# A helical minibinder against the iron importer subunit FbpC

The starting design is a 68-residue minibinder that lays two helices against the Fe(3+) ions import ATP-binding protein FbpC from Bacillota. All structures and binding outcomes here are computed, not measured.

Target, possibly a single domain of the protein: MSIAFKLNKKLNYFDLDVEFSMGNELLVIEGASGAGKTTILNCLAGIVTPDEGKITIDDRVLFSHTDKVNIPAEKRNIGYLFQNYALFPNMTVKQNVLYGLKNKREYRKKATRKELLEYADHMMETLGIAHLAPKNSTAISGGEKQRVALARAMVTKPSLLLLDEPFSALDENTKGKIYEEFRAFKDSLKIPTILITHNHREAELFADRNITLKEGRIV

Starting binder: SLQEAFFFRLAVADAKEWIKDSEDKAKDPKYDKDERDDYKVDANDYKEFLKLVQGALKFVEEEIKAAQ

Structure prediction before any mutation:
Amino acid sequence: MSIAFKLNKKLNYFDLDVEFSMGNELLVIEGASGAGKTTILNCLAGIVTPDEGKITIDDRVLFSHTDKVNIPAEKRNIGYLFQNYALFPNMTVKQNVLYGLKNKREYRKKATRKELLEYADHMMETLGIAHLAPKNSTAISGGEKQRVALARAMVTKPSLLLLDEPFSALDENTKGKIYEEFRAFKDSLKIPTILITHNHREAELFADRNITLKEGRIV
Amino acid sequence: SLQEAFFFRLAVADAKEWIKDSEDKAKDPKYDKDERDDYKVDANDYKEFLKLVQGALKFVEEEIKAAQ
Repeated sequence: MSIAFKLNKKLNYFDLDVEFSMGNELLVIEGASGAGKTTILNCLAGIVTPDEGKITIDDRVLFSHTDKVNIPAEKRNIGYLFQNYALFPNMTVKQNVLYGLKNKREYRKKATRKELLEYADHMMETLGIAHLAPKNSTAISGGEKQRVALARAMVTKPSLLLLDEPFSALDENTKGKIYEEFRAFKDSLKIPTILITHNHREAELFADRNITLKEGRIV
Repeated sequence: SLQEAFFFRLAVADAKEWIKDSEDKAKDPKYDKDERDDYKVDANDYKEFLKLVQGALKFVEEEIKAAQ
């Protein structure tokens, strides 16, 4: 599995202008707040439309300005862990994890729905949150919320995983344990993964490749 | 956060599509009665989800407005 992208986007203080490709590996993008890191992820996910450029995963074109292709976000099959996790409040852990499956054709067909539900249960076991399944998403810890958001992102079997400062909402006492758990999870990843952070230690811990973004450009 | 609002708005749009698809199938004679009844159950489940996400979205939008 591989991703290639070229993105041009006018931002308030500078232009985003990046080009990159990668295989089944974890890329860390470092850079100061406001350097354009989240904009890169939002363009890849289809949340923000680039002004120019192209995005491909293997042979599938997600975006091309020249060819007038712009696959909507919900059809890109991209897992996205937002900085604040964006769990649905007043819903259970299981309800949060299952959300993305309802968009899949296999879920809309009774014959294949059961297999998707069994896979989701397996993912929750793998991430150590199965015992939390009936709990309200507001009643769990920050580290547990992160794992629920990861499970939700992964249950759809995405072609690309995007992690927007996945540890920034965690206190320092919690981070050490979560770093160890994420390292173990990283060893199981079989898709391109992009992690953005302002914390160089996270790049040292997790990056297979590392780039720095400054004012919308790779430096 | 703006990312939460975007994600919840996407979930609202998704739920509306799921409801329409399920309701259309619940009336489609191509499916047998058991299948149509199952689609009715799906549609009701999605309507409950829609209510919860719309409430969450309203709350997040009010927080964003208050921070401005």

Binder helix 1 sets Phe7, Phe8 and Ala11 on a hydrophobic patch around target Phe82, Phe88 and Tyr99, with Trp18 further along. Helix 2 adds Phe49 to that patch and brings acidic side chains to target Lys110 and Arg113. Every change is made in the binder, and each variant is built on and compared with the running best.

## The Phe88 loop and its surroundings

V53A shortens binder Val53, which rests on target Phe88. The variant is predicted to bind better and becomes the running best. Ala53 only grazes target Met91, so the gain may come from letting neighbouring side chains settle against the loop.

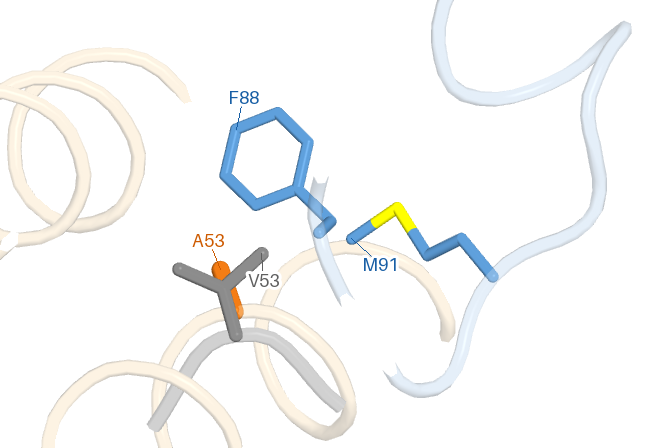
V53A beside target Phe88 and Met91, with the old side chain gray, the new one orange and target residues blue. These views use one predicted model apiece and draw its polar contacts as dashes; the text goes by what most predictions agree on, which may be fewer bonds.

F8D puts an acid in place of the binder ring lying across target Ala86, Leu87, Phe88 and Pro89. Predicted binding is far weaker, and Phe8 stays. No reliable pose emerges, probably because aspartate removes nonpolar surface and is costly to bury against this hydrophobic loop.

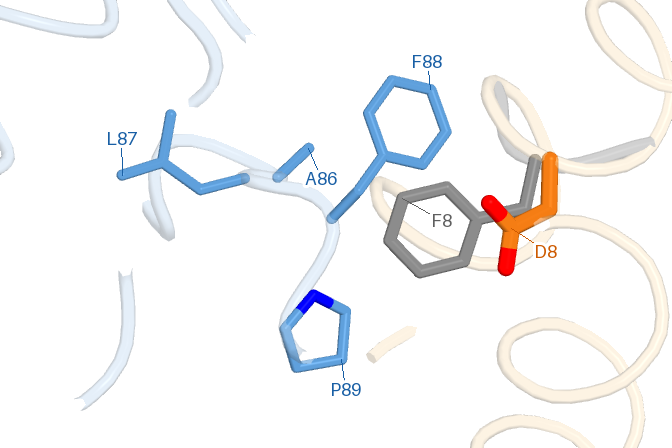
F8D laid onto the earlier design's pose, with target Ala86, Leu87, Phe88 and Pro89.

Q3N/F6W/D45E/L52K alters both helices. Binder Gln3 hydrogen-bonds to target Asn42 and Tyr80, Phe6 touches target Ile47, Asp45 lacks a steady partner, and Leu52 meets target Asn90 and Met91. The set is predicted to improve binding, and all four changes are carried forward.

Asn3 now lies against target Phe82, and the larger Trp6 spans target Ile47 and Ala73. Glu45 reaches target Lys102 in a salt bridge, while Lys52 preserves the leucine's packing. Elsewhere, binder Tyr39 gains a hydrogen bond to the backbone of target Arg108, and Phe8 leaves target Pro89. The broader ring and longer acid are plausible contributors, but neither is tested alone.

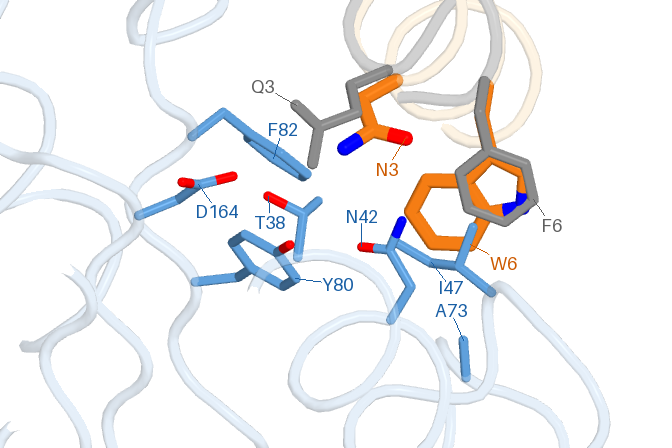
Q3N and F6W among target Asn42, Ile47, Ala73, Tyr80 and Phe82.

## The basic flank and the aromatic centre

In E4D/D42K/Y46E, the original binder residues touch target Ala86, pair with target Arg113 and lean on target Lys102, respectively. The variant is far inferior by the score and is dropped. Asp4 retains its contact, and Glu46 forms salt bridges with target Lys102 and Arg108. Lys42 hydrogen-bonds to target Tyr107 but sits beside the positive Arg113. That repulsion, with polar contacts lost elsewhere, may outweigh the new pairings.

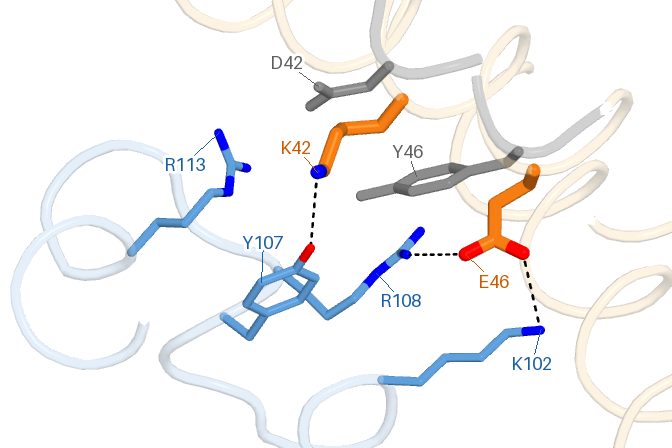
D42K and Y46E with target Lys102, Tyr107, Arg108 and Arg113.

F7Y/A11G/F49A changes three binder residues that all contact target Phe88 and Tyr99; Phe7 also meets target Phe82 and Arg152, and Phe49 target Met91. Predicted binding is about the same, so the running best stands. Tyr7 keeps most of the ring's packing and hydrogen-bonds to Arg152, the Gly11 backbone bonds to Tyr99, and Ala49 makes only glancing contact. The new bonds may offset the lost packing, or Phe49 may be dispensable.

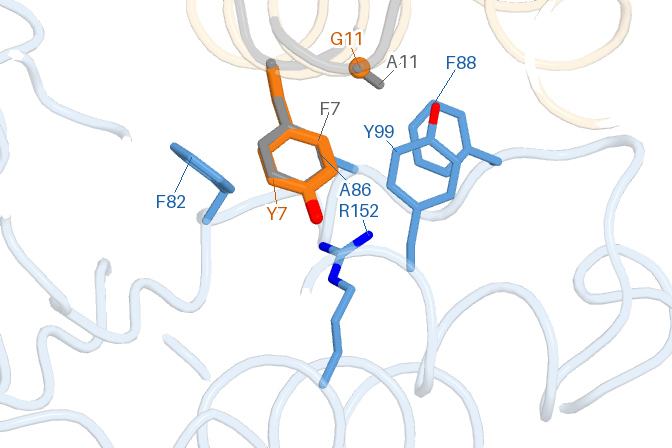
F7Y and A11G with target Phe82, Phe88, Tyr99 and Arg152.

A11S/E45R/A56L replaces the binder alanine facing target Phe88 and Tyr99, the glutamate paired with target Lys102, and the alanine on target Pro89. It is predicted to destabilize the complex greatly and is discarded. The binder cannot be placed with confidence. A buried hydroxyl, a reversed charge or crowding at the proline could each be responsible.

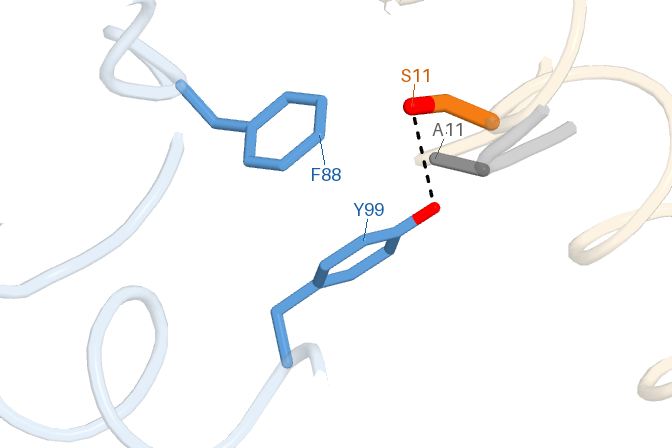
A11S beside target Phe88 and Tyr99.

F7L/D21N/D38E/E45D changes the binder's central Phe7 and three acids: Asp21 brushes target Arg108, while Asp38 and Glu45 pair with target Lys110 and Lys102. This variant is predicted to bind worse and is not kept. Leu7 holds target Phe82 and Phe88 but loses Tyr99 and Arg152, and both salt bridges disappear. Shorter reach at positions 7 and 45 may explain part of the decline.

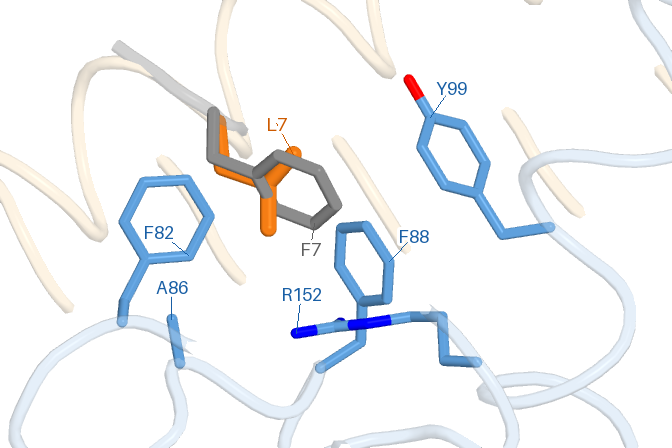
F7L among target Phe82, Phe88, Tyr99 and Arg152.

L10V/W18Y/F49E involves binder Leu10, which touches target Glu74, and Phe49 on the hydrophobic patch. It also replaces Trp18, which covers target Tyr99, Lys102 and Asn103 and hydrogen-bonds to the last. Predicted binding is much weaker, and the changes are set aside. Val10 scarcely reaches the target, Tyr18 lies on target Asn103 and Arg108, and Glu49 sits against target Met91 and Tyr99. Reduced coverage and a charge on nonpolar surface are likely costs.

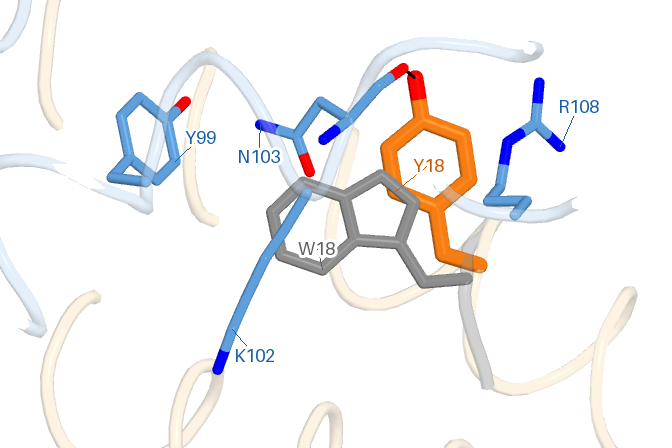
W18Y with target Tyr99, Lys102, Asn103 and Arg108.

F7E changes only the binder ring held among target Phe82, Phe88, Tyr99 and Arg152. It is predicted to impair binding severely, so Phe7 remains. No dependable pose is found. Although the arginine offers a countercharge, the site appears to need hydrophobic bulk, consistent with the milder results for variants carrying tyrosine or leucine.

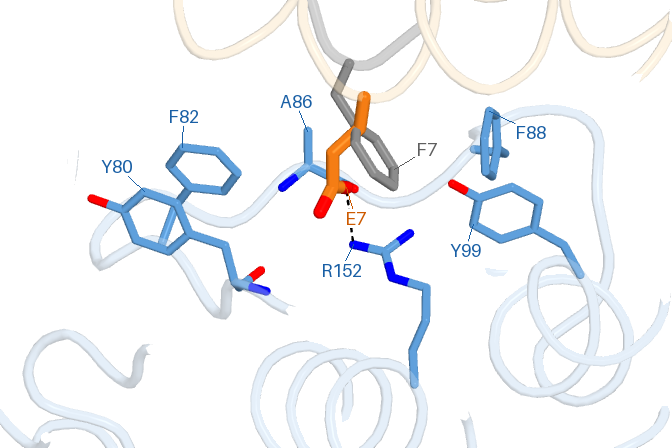
F7E among target Tyr80, Phe82, Phe88, Tyr99 and Arg152.

## Around the central patch

L10F/Y39F/D42T/A53D alters binder residues that, respectively, touch target Glu74, bond to the Arg108 backbone, pair with Arg113 and graze Met91. The variant is predicted to bind far worse and is dropped. With no trustworthy pose, contacts cannot identify the cause. Phe39 lacks the bonding hydroxyl and Thr42 the charge, while Asp53 could bring an acid against the hydrophobic loop.

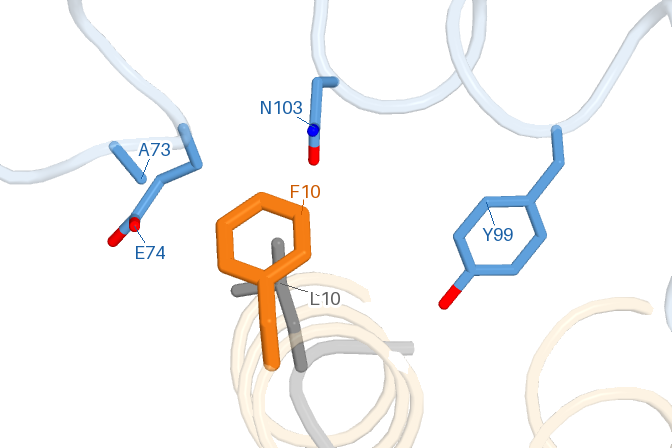
L10F near target Ala73, Glu74, Tyr99 and Asn103.

V41L enlarges a binder residue with no steady target partner. Predicted binding is essentially unchanged, and valine is retained. Leu41 likewise makes no lasting contact, which probably explains the indifference.

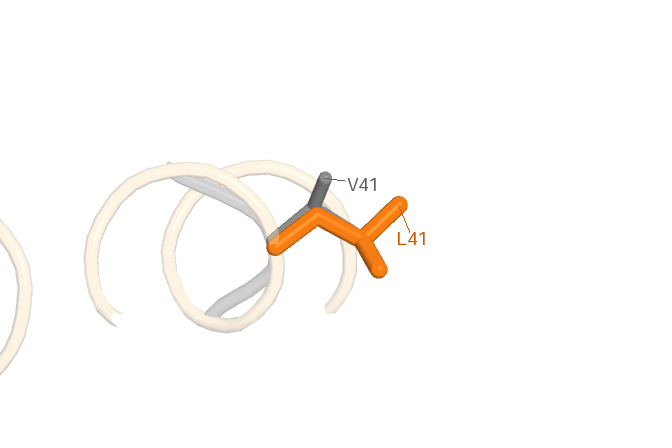
V41L, with no target residue near enough to draw.

D14L/W18K/Y46E replaces binder Asp14, hydrogen-bonded to target Tyr99 and Asn103, along with Trp18 and Tyr46, whose rings both meet target Lys102. It is far inferior by the score and is not adopted. Leu14 touches target Glu74, Lys18 bonds to the Lys102 backbone, and Glu46 finds no stable partner. Losing aromatic packing and the Asp14 bonds together probably loosens this region.

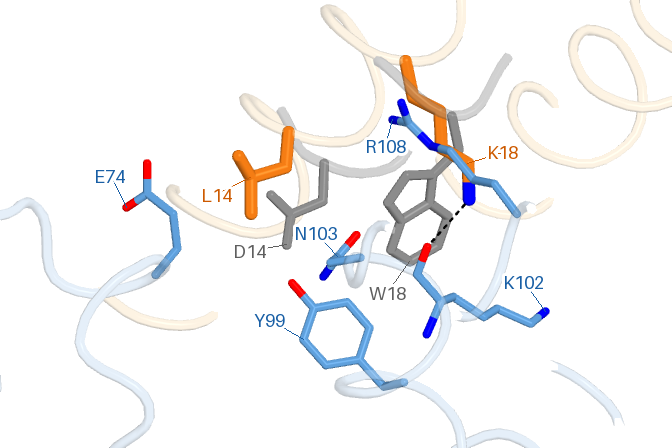
W18K and D14L with target Glu74, Tyr99, Lys102 and Asn103.

In S1D/A11V/D38L, binder Ser1 initially skims target Asn84, Ala11 faces target Phe88 and Tyr99, and Asp38 pairs with target Lys110. The combination is predicted to destabilize the complex markedly, leaving the running best in place. Asp1 bonds to Asn84, Leu38 trades the salt bridge for packing, and Val11 keeps the alanine's partners. However, binder Phe49 loses target Phe88, and Glu45 loses target Lys102. The branched valine may wedge the surfaces apart, though its effect is not isolated.

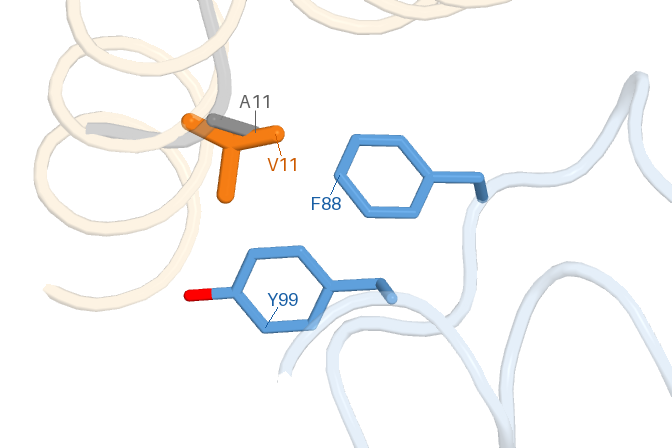
A11V beside target Phe88 and Tyr99.

F8G removes the binder side chain covering target Ala86, Leu87 and Phe88. Predicted binding is far weaker, and Phe8 is kept. No convincing pose results. Since glycine and aspartate fare alike here, loss of the ring is the simplest shared explanation, although glycine may also weaken the helix.

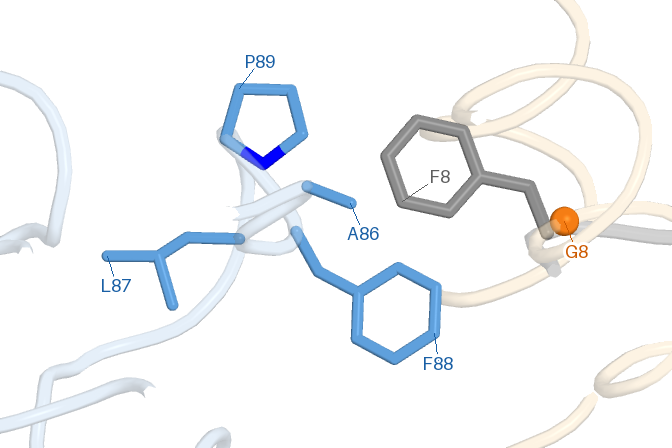
F8G with target Ala86, Leu87, Phe88 and Pro89.

## The Glu74 edge

A13K/D14N/K25R changes binder Ala13, which has no steady contact, Asp14, bonded to target Tyr99 and Asn103, and Lys25, which just reaches target Arg108. The variant is predicted to bind better and becomes the running best. Lys13 forms a salt bridge with target Glu74, while Asn14 keeps the Tyr99 bond and removes a negative charge near that glutamate. Arg25 lies against Arg108 despite their like charges, and binder Asp38 loses its salt bridge. Better charge matching around Glu74 is a reasonable inference, but no single change can be credited.

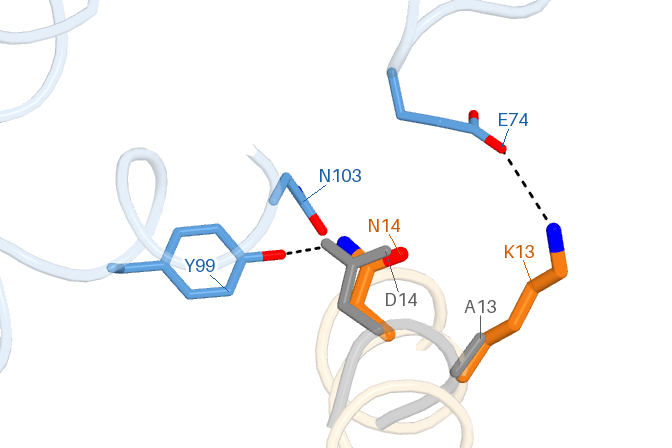
D14N and A13K with target Glu74, Tyr99 and Asn103.

## The interface as a whole

The best design overall carries Q3N/F6W/A13K/D14N/K25R/D45E/L52K/V53A. It is predicted to bind far better than the start, with a confidently modelled interface.

Final binder: SLNEAWFFRLAVKNAKEWIKDSEDRAKDPKYDKDERDDYKVDANEYKEFLKKAQGALKFVEEEIKAAQ

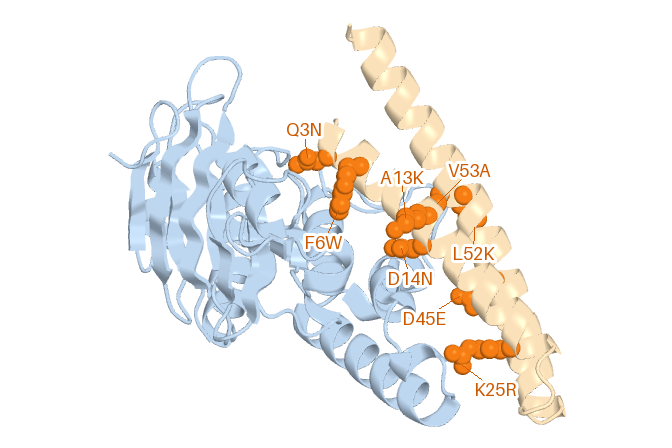
The final complex, with the target pale blue, the binder pale orange and side chains that differ from the start as orange spheres.

The predictions favor aromatic side chains at binder positions 7 and 8, covering the patch around target Phe88; single changes support these anchors most directly. Phenylalanine suits both, and tyrosine appears tolerated at 7. Alanine is preferred to valine at 53, and position 11 probably needs to stay very small.

Grouped changes suggest tryptophan at binder positions 6 and 18, lysine at 13 and a neutral hydrogen-bonding residue at 14 near target Glu74, and acids at 42 and 45 facing target Arg113 and Lys102. The predictions argue against acids on the hydrophobic patch, removal of the helix 1 rings and, less certainly, positive charges at binder positions 42 and 45.